User: How can an antibody grip a surface of strands where acidic and basic side chains crowd around small hydrophobic patches? The target is the beta subunit of bacterial biphenyl 2,3-dioxygenase.

Target sequence: MISPELEREVVTFLLREAELLDEGRYQEWLALLTEDVRYIVPVQVTGEVETEQEVSMNHLDEDRASLELRIRRLETPYAWAERPRSRTRHFLSNIRVYPGERADEVLVRSNLLLVRSRGDDSQAEWISGERQDLLRRVNGEWRLARRVVVLDHSVVPVRSLSMLL

Starting Fv: VH: EVQLVESGGGLVQPGGSLRLSCAASGFEFDFYTIHWVRQAPGKGLEWVAKILTRHGISYYADSVKGRFTISADTSKNTAYLQMNSLRAEDTAVYYCSRESIYDSLSHLEYWGQGTLVTVSS VL: DIQMTQSPSSLSASVGDRVTITCRASQDIYNYLAWYQQKPGKAPKLLIYSASSLQSGVPSRFSGSRSGTDFTLTISSLQPEDFATYYCQQSYSGNLITFGQGTKVEIK

Computed backbone of the complex, before any changes:
Amino acid sequence: MISPELEREVVTFLLREAELLDEGRYQEWLALLTEDVRYIVPVQVTGEVETEQEVSMNHLDEDRASLELRIRRLETPYAWAERPRSRTRHFLSNIRVYPGERADEVLVRSNLLLVRSRGDDSQAEWISGERQDLLRRVNGEWRLARRVVVLDHSVVPVRSLSMLL
Amino acid sequence: EVQLVESGGGLVQPGGSLRLSCAASGFEFDFYTIHWVRQAPGKGLEWVAKILTRHGISYYADSVKGRFTISADTSKNTAYLQMNSLRAEDTAVYYCSRESIYDSLSHLEYWGQGTLVTVSS
Amino acid sequence: DIQMTQSPSSLSASVGDRVTITCRASQDIYNYLAWYQQKPGKAPKLLIYSASSLQSGVPSRFSGSRSGTDFTLTISSLQPEDFATYYCQQSYSGNLITFGQGTKVEIK
């Protein structure tokens, strides 16, 4: 079974990850991923499929290389000055830790509320969903090996999925 | 130990219906995707459907859309394939399989032993 | 719609032979390819995932490689238990999966 100590380590990892993303420390966040990481945001389709739009069945399906490219875009300012500054806030709740099939792995389920705010106006937007994560211990430290985020909305704009969930 | 056990196969007339079950054990069922793959006698493998068991998100091959429904009951660790409007070309051994969660490439790591469905008059 | 074309459809070989089976995708699928072995009356068994990664418990005489849209399964020294049918499988086209038609490896 999952010990209280192991559970605390996993929760600490997830909270640190969220902190790095919220502070824009993307290179440190990349260091928390395994080399074989997968990051998936599936389309919610309940047994029906329509035409050519279903070719984009996953909203995001990224490996380490594509996440590195996405991070590079996030770190590059426009030639024009970026305004207003954007902030994200990851709120994690209902965190549950389960044994993995390998001794160095755990499965984690959590709720995510992600809020994005513009720095100089009152507009805010939010996304909510459930994460299913595979964490792996590599050289004594936890890393994210897989994240599946099932969003509470059927379809979200691509620009909303540019945020790291 | 991961186990998948299919049941519910049998002889059915064209136009009939049949429900297959895939009883799973030895893993956290609602973290995984379950697939159905079939194999007609003397033929190759054909993917049929998959389901993300926790949320019920499902996908189907074109050959079965509108006729087959995949579902899951996480309280029973069981996936189902409801097959309606059956045709002779649906005759096959039906396997359930569990997708690996490593590197997320939808490869099928564990397989049951299959259940035979025969559609014949 | 991604088509997977395996070749040859069958081959005859002797124990100890080096055997290669190819699978060609109709479009780029990157490394989203797996290889399976199936013996008569048995369920398929995963051999190779991610084009070249060996599944746990699979003998090292099996290997996979990729060159563009061409994928190769190699058995370096065929053993008696390797006489079987082999399938490739892609998973790149969203959430749809396609198998190749299979390659039967028979004893010469």

Model: It has to cover those patches while finding partners for the charges it screens from water. All structures and outcomes here are computed predictions rather than laboratory measurements. Numbering is sequential along each chain, binder residues are marked VH or VL, and the baseline is the best design so far.

User: What does VH Y32L + S104N do?

Model: VH Tyr32 hydrogen-bonds to target Glu101, and VH Ser104 rests against target Arg38. The pair is predicted to be severely damaging. The variant cannot be placed reliably on the target, so losing the tyrosine's bond is only a possible cause.

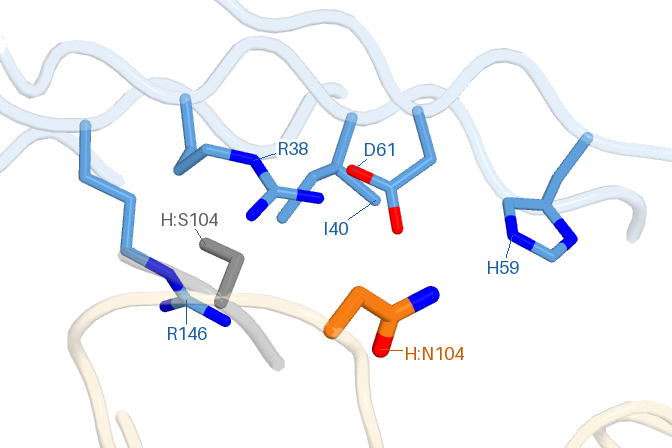
VH S104N, with the old side chain gray, the new one orange, and target residues including Arg38 and Arg146 blue. The close-ups each come from a single predicted structure, whose polar contacts are dashed; the text counts only contacts that most of the models share.

User: And VH L105T + S106A?

Model: VH Leu105 lies against target Arg38, while VH Ser106 has no lasting contact. This trial ranks higher and becomes the baseline. Both new residues only graze Arg38, and VH Glu99 loses its salt bridge to target Arg146, so the contacts leave the gain unexplained.

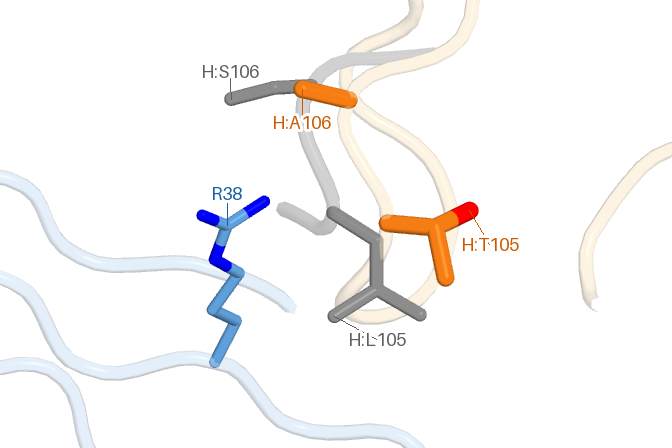
VH L105T + S106A beside target Arg38.

User: What about VH R98A + E99Q?

Model: VH Arg98 forms a salt bridge with target Glu101, and VH Glu99 brushes target Arg38 and Arg146. Predicted affinity falls sharply, and no dependable binding arrangement emerges. Removing these charges may cost both ion pairing and support at the base of CDR-H3, though neither mutation is tested alone.

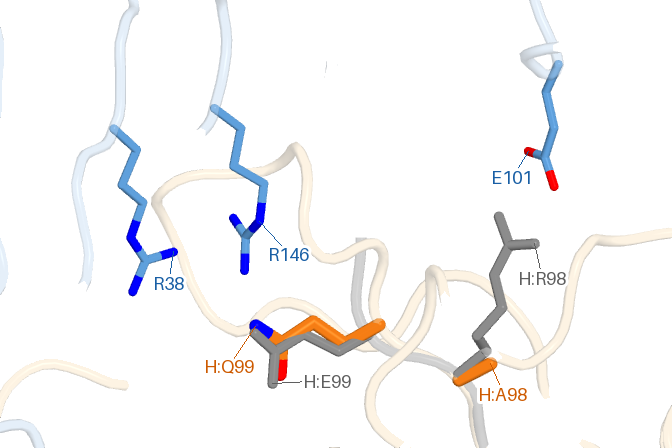
VH R98A + E99Q overlaid on the earlier design's pose, with target Arg38, Glu101 and Arg146.

User: How does VH R54A + E109D fare?

Model: VH Arg54 pairs with target Glu130 and contacts Gln132, but sits near the target's positive Arg96 and Arg109. VH Glu109 has no stable partner. The mutations are predicted to be tolerated, without displacing the baseline. The alanine skims target Arg109 and Gln132, and the aspartate stays unengaged. Lost attraction and relieved repulsion may cancel.

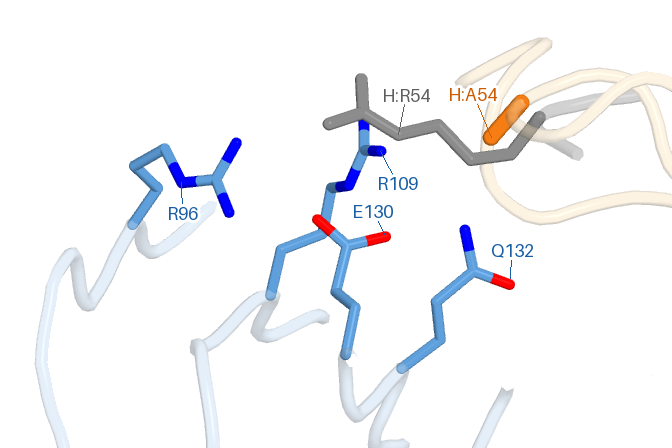
VH R54A with target Arg96, Arg109, Glu130 and Gln132.

User: What happens with VH Y102H?

Model: This CDR-H3 tyrosine leans on target Arg102 and Leu134 and hydrogen-bonds to target Glu105. The modelled interface improves, and the mutation is carried forward. Histidine gives up Leu134, retains the other partners and adds a backbone hydrogen bond to target Arg136. A smaller polar ring probably settles more easily among these charges.

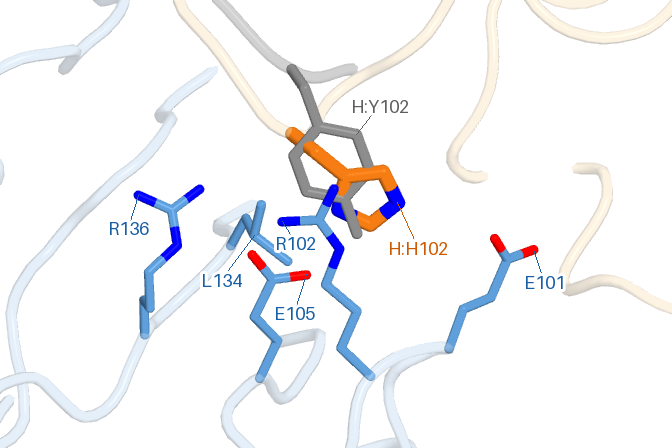
VH Y102H with target Arg102, Glu105, Leu134 and Arg136.

User: And VL N95L, in CDR-L3?

Model: The asparagine hydrogen-bonds to target Asn58 and the backbone of target Ser56. The predicted effect is neutral, so the baseline stays. Leucine finds no persistent contact, suggesting those bonds contribute little.

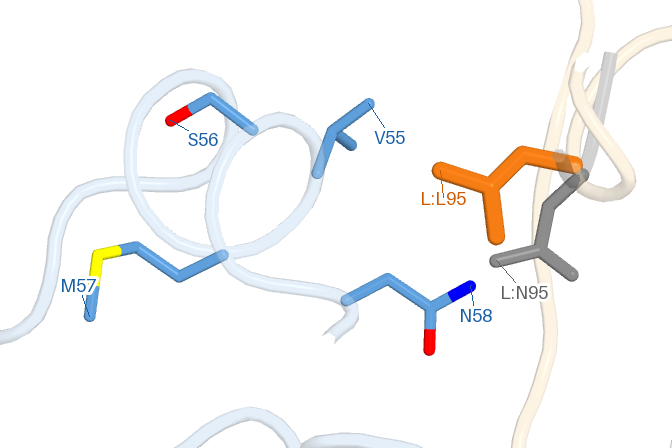
VL N95L near target Ser56 and Asn58.

User: What about VL N95V + L96W?

Model: Besides that asparagine, this replaces VL Leu96, which rests on target Ser56. The variant ranks about level and is not adopted. Valine meets target Val55 and His59, and tryptophan meets target Glu52 and Val55. This region seems to accept polar or hydrophobic contacts with little preference.

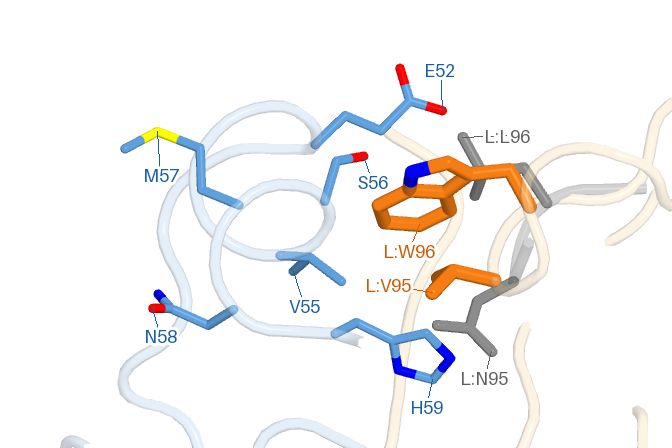
VL N95V + L96W with target Glu52, Val55, Ser56 and His59.

User: What does VH L52N do?

Model: This CDR-H2 leucine sits against target Pro42. The modelled interface deteriorates. Asparagine loses the proline and makes only glancing contact with target Gln132 and Val150. An amide is probably poor cover for a hydrophobic patch, which offers little to replace its bonds to water.

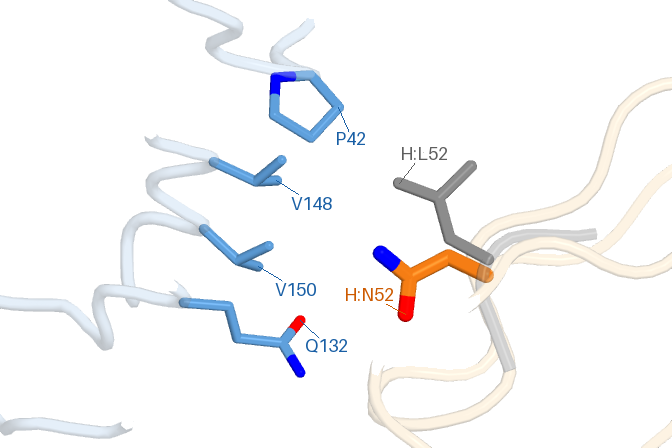
VH L52N with target Pro42, Gln132, Val148 and Val150.

User: How about VH I101L + VL Y32L?

Model: VH Ile101 presses against target Arg146, and VL Tyr32 lightly touches target Asp63. The predicted effect is negative. VH Leu101 still reaches Arg146, while VL Leu32 has no regular partner. Either altered branching or the missing aromatic ring could be responsible.

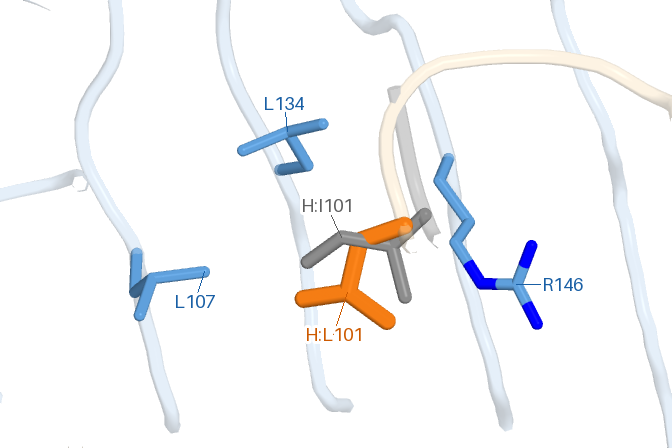
VH I101L with target Leu107, Leu134 and Arg146.

User: And VH S58A + H102K?

Model: VH Ser58 makes no sustained contact, whereas VH His102 engages target Arg102, Glu105 and Arg136. This trial ranks lower. Alanine remains unengaged, and lysine merely brushes target Asp36 and Arg136. The bond from VH Tyr32 to target Glu101 also disappears. A positive charge among arginines is the likelier culprit, though it is not isolated.

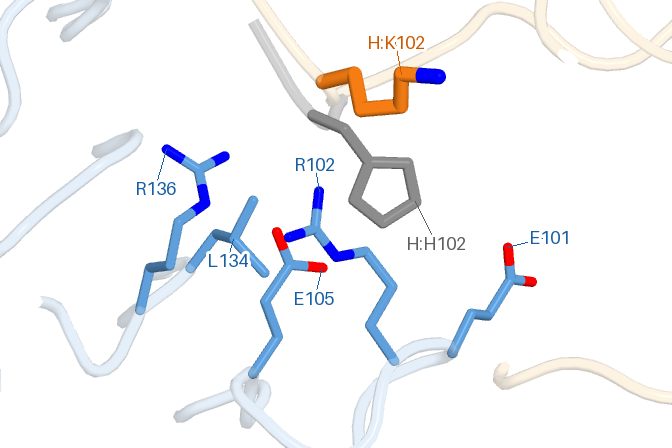
VH H102K with target Arg102, Glu105 and Arg136.

User: What comes of VH H102Q + VL G94D?

Model: The histidine has those same partners, and VL Gly94 grazes target Asp61. Predicted affinity is essentially unchanged, so the baseline stands. Glutamine hydrogen-bonds to target Arg102 and Glu105 and keeps the backbone bond to Arg136, while the aspartate finds no partner. An uncharged amide can apparently do the histidine's job.

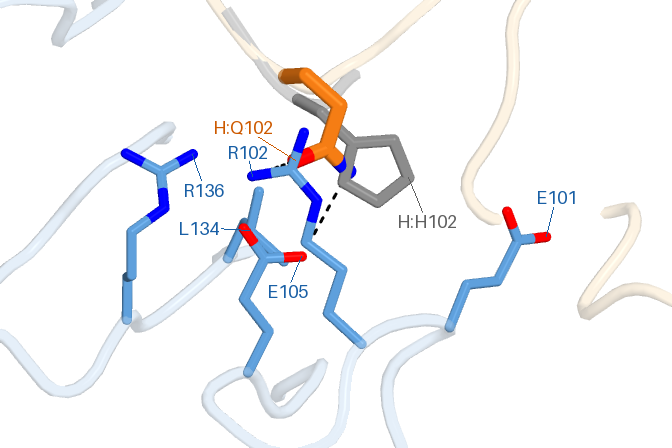
VH H102Q with target Arg102, Glu105 and Arg136.

User: What about VH R54S + VL Y32W?

Model: VH Arg54 bridges to target Glu130, and VL Tyr32 just reaches target Asp63. The combination is predicted to be damaging. Serine hydrogen-bonds to target Gln132 and tryptophan lies against target Arg38, but VH Leu52 loses target Pro42. Since the trial with alanine at VH 54 is neutral, the lost salt bridge seems an insufficient explanation; the bulky tryptophan may shift the fit.

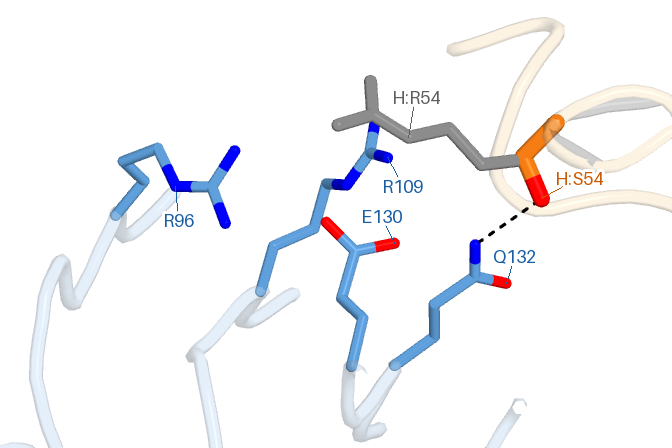
VH R54S with target Arg109, Glu130 and Gln132.

User: And VH F27Y?

Model: This CDR-H1 phenylalanine has marginal contact with target Glu101. The ranking hardly moves, and the mutation is not kept. Tyrosine's contact is just as faint, so its hydroxyl appears to add nothing useful.

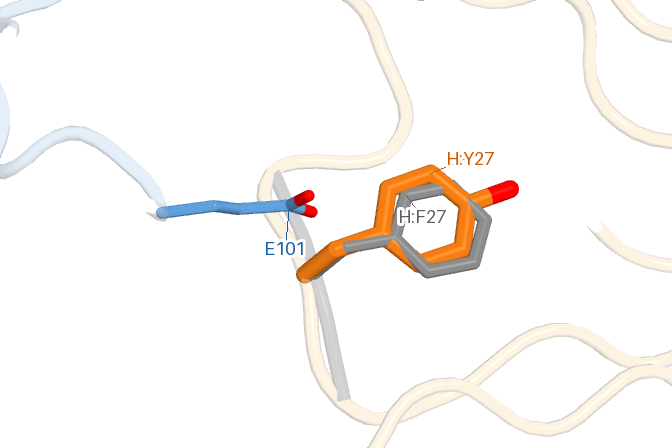
VH F27Y beside target Glu101.

User: How does VH E28L + L52Y fare?

Model: VH Glu28 lies against target Tyr98 and Leu107, and VH Leu52 against target Pro42. Predicted affinity rises, making this the baseline. VH Leu28 keeps only Tyr98, while VH Tyr52 spans target Pro42 and Val148. VH Tyr59 also gains a hydrogen bond to the backbone of target Val43. Broader hydrophobic coverage is a plausible reason, but the credit belongs to the pair.

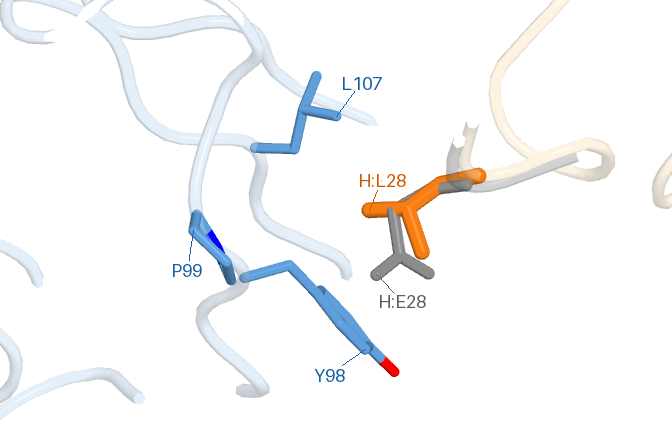
VH E28L with target Tyr98, Pro99 and Leu107.

User: Which design is best overall?

Model: The one carrying VH E28L + L52Y + Y102H + L105T + S106A ranks far higher than the start, with a confidently predicted interface.

Its sequence: VH: EVQLVESGGGLVQPGGSLRLSCAASGFLFDFYTIHWVRQAPGKGLEWVAKIYTRHGISYYADSVKGRFTISADTSKNTAYLQMNSLRAEDTAVYYCSRESIHDSTAHLEYWGQGTLVTVSS VL: DIQMTQSPSSLSASVGDRVTITCRASQDIYNYLAWYQQKPGKAPKLLIYSASSLQSGVPSRFSGSRSGTDFTLTISSLQPEDFATYYCQQSYSGNLITFGQGTKVEIK

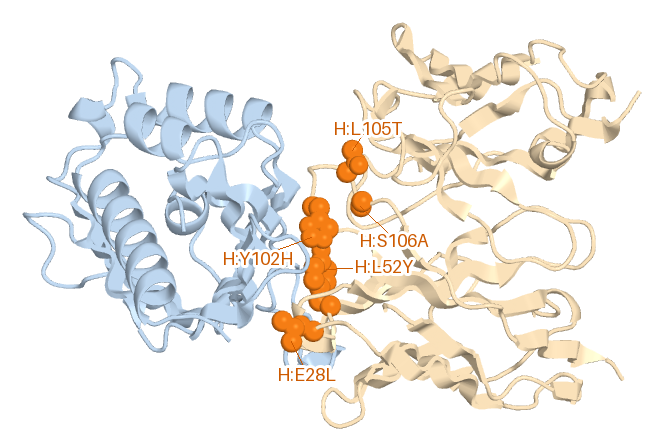
The final complex, with the target pale blue, the binder pale orange and side chains that differ from the start as orange spheres.

User: What does this target want from a binder?

Model: The predictions favor an interface carried mainly by VH. They prefer a hydrophobic or aromatic side chain at VH 52, over target Pro42, and a moderately sized hydrogen-bonding one at VH 102, histidine or glutamine, facing target Glu105. VH Phe31 and Ile57 supply further packing and VH Asp30 pairs with target Arg109, although no trial tests them. VL 95 is permissive.

They also favor retaining VH Tyr32 and Arg98 as partners for target Glu101, along with VH Glu99, VH Ile101 and VL Tyr32, though that evidence comes from paired mutations. They argue against asparagine at VH 52, probably lysine at VH 102, and especially the mutation pairs that remove a partner of target Glu101.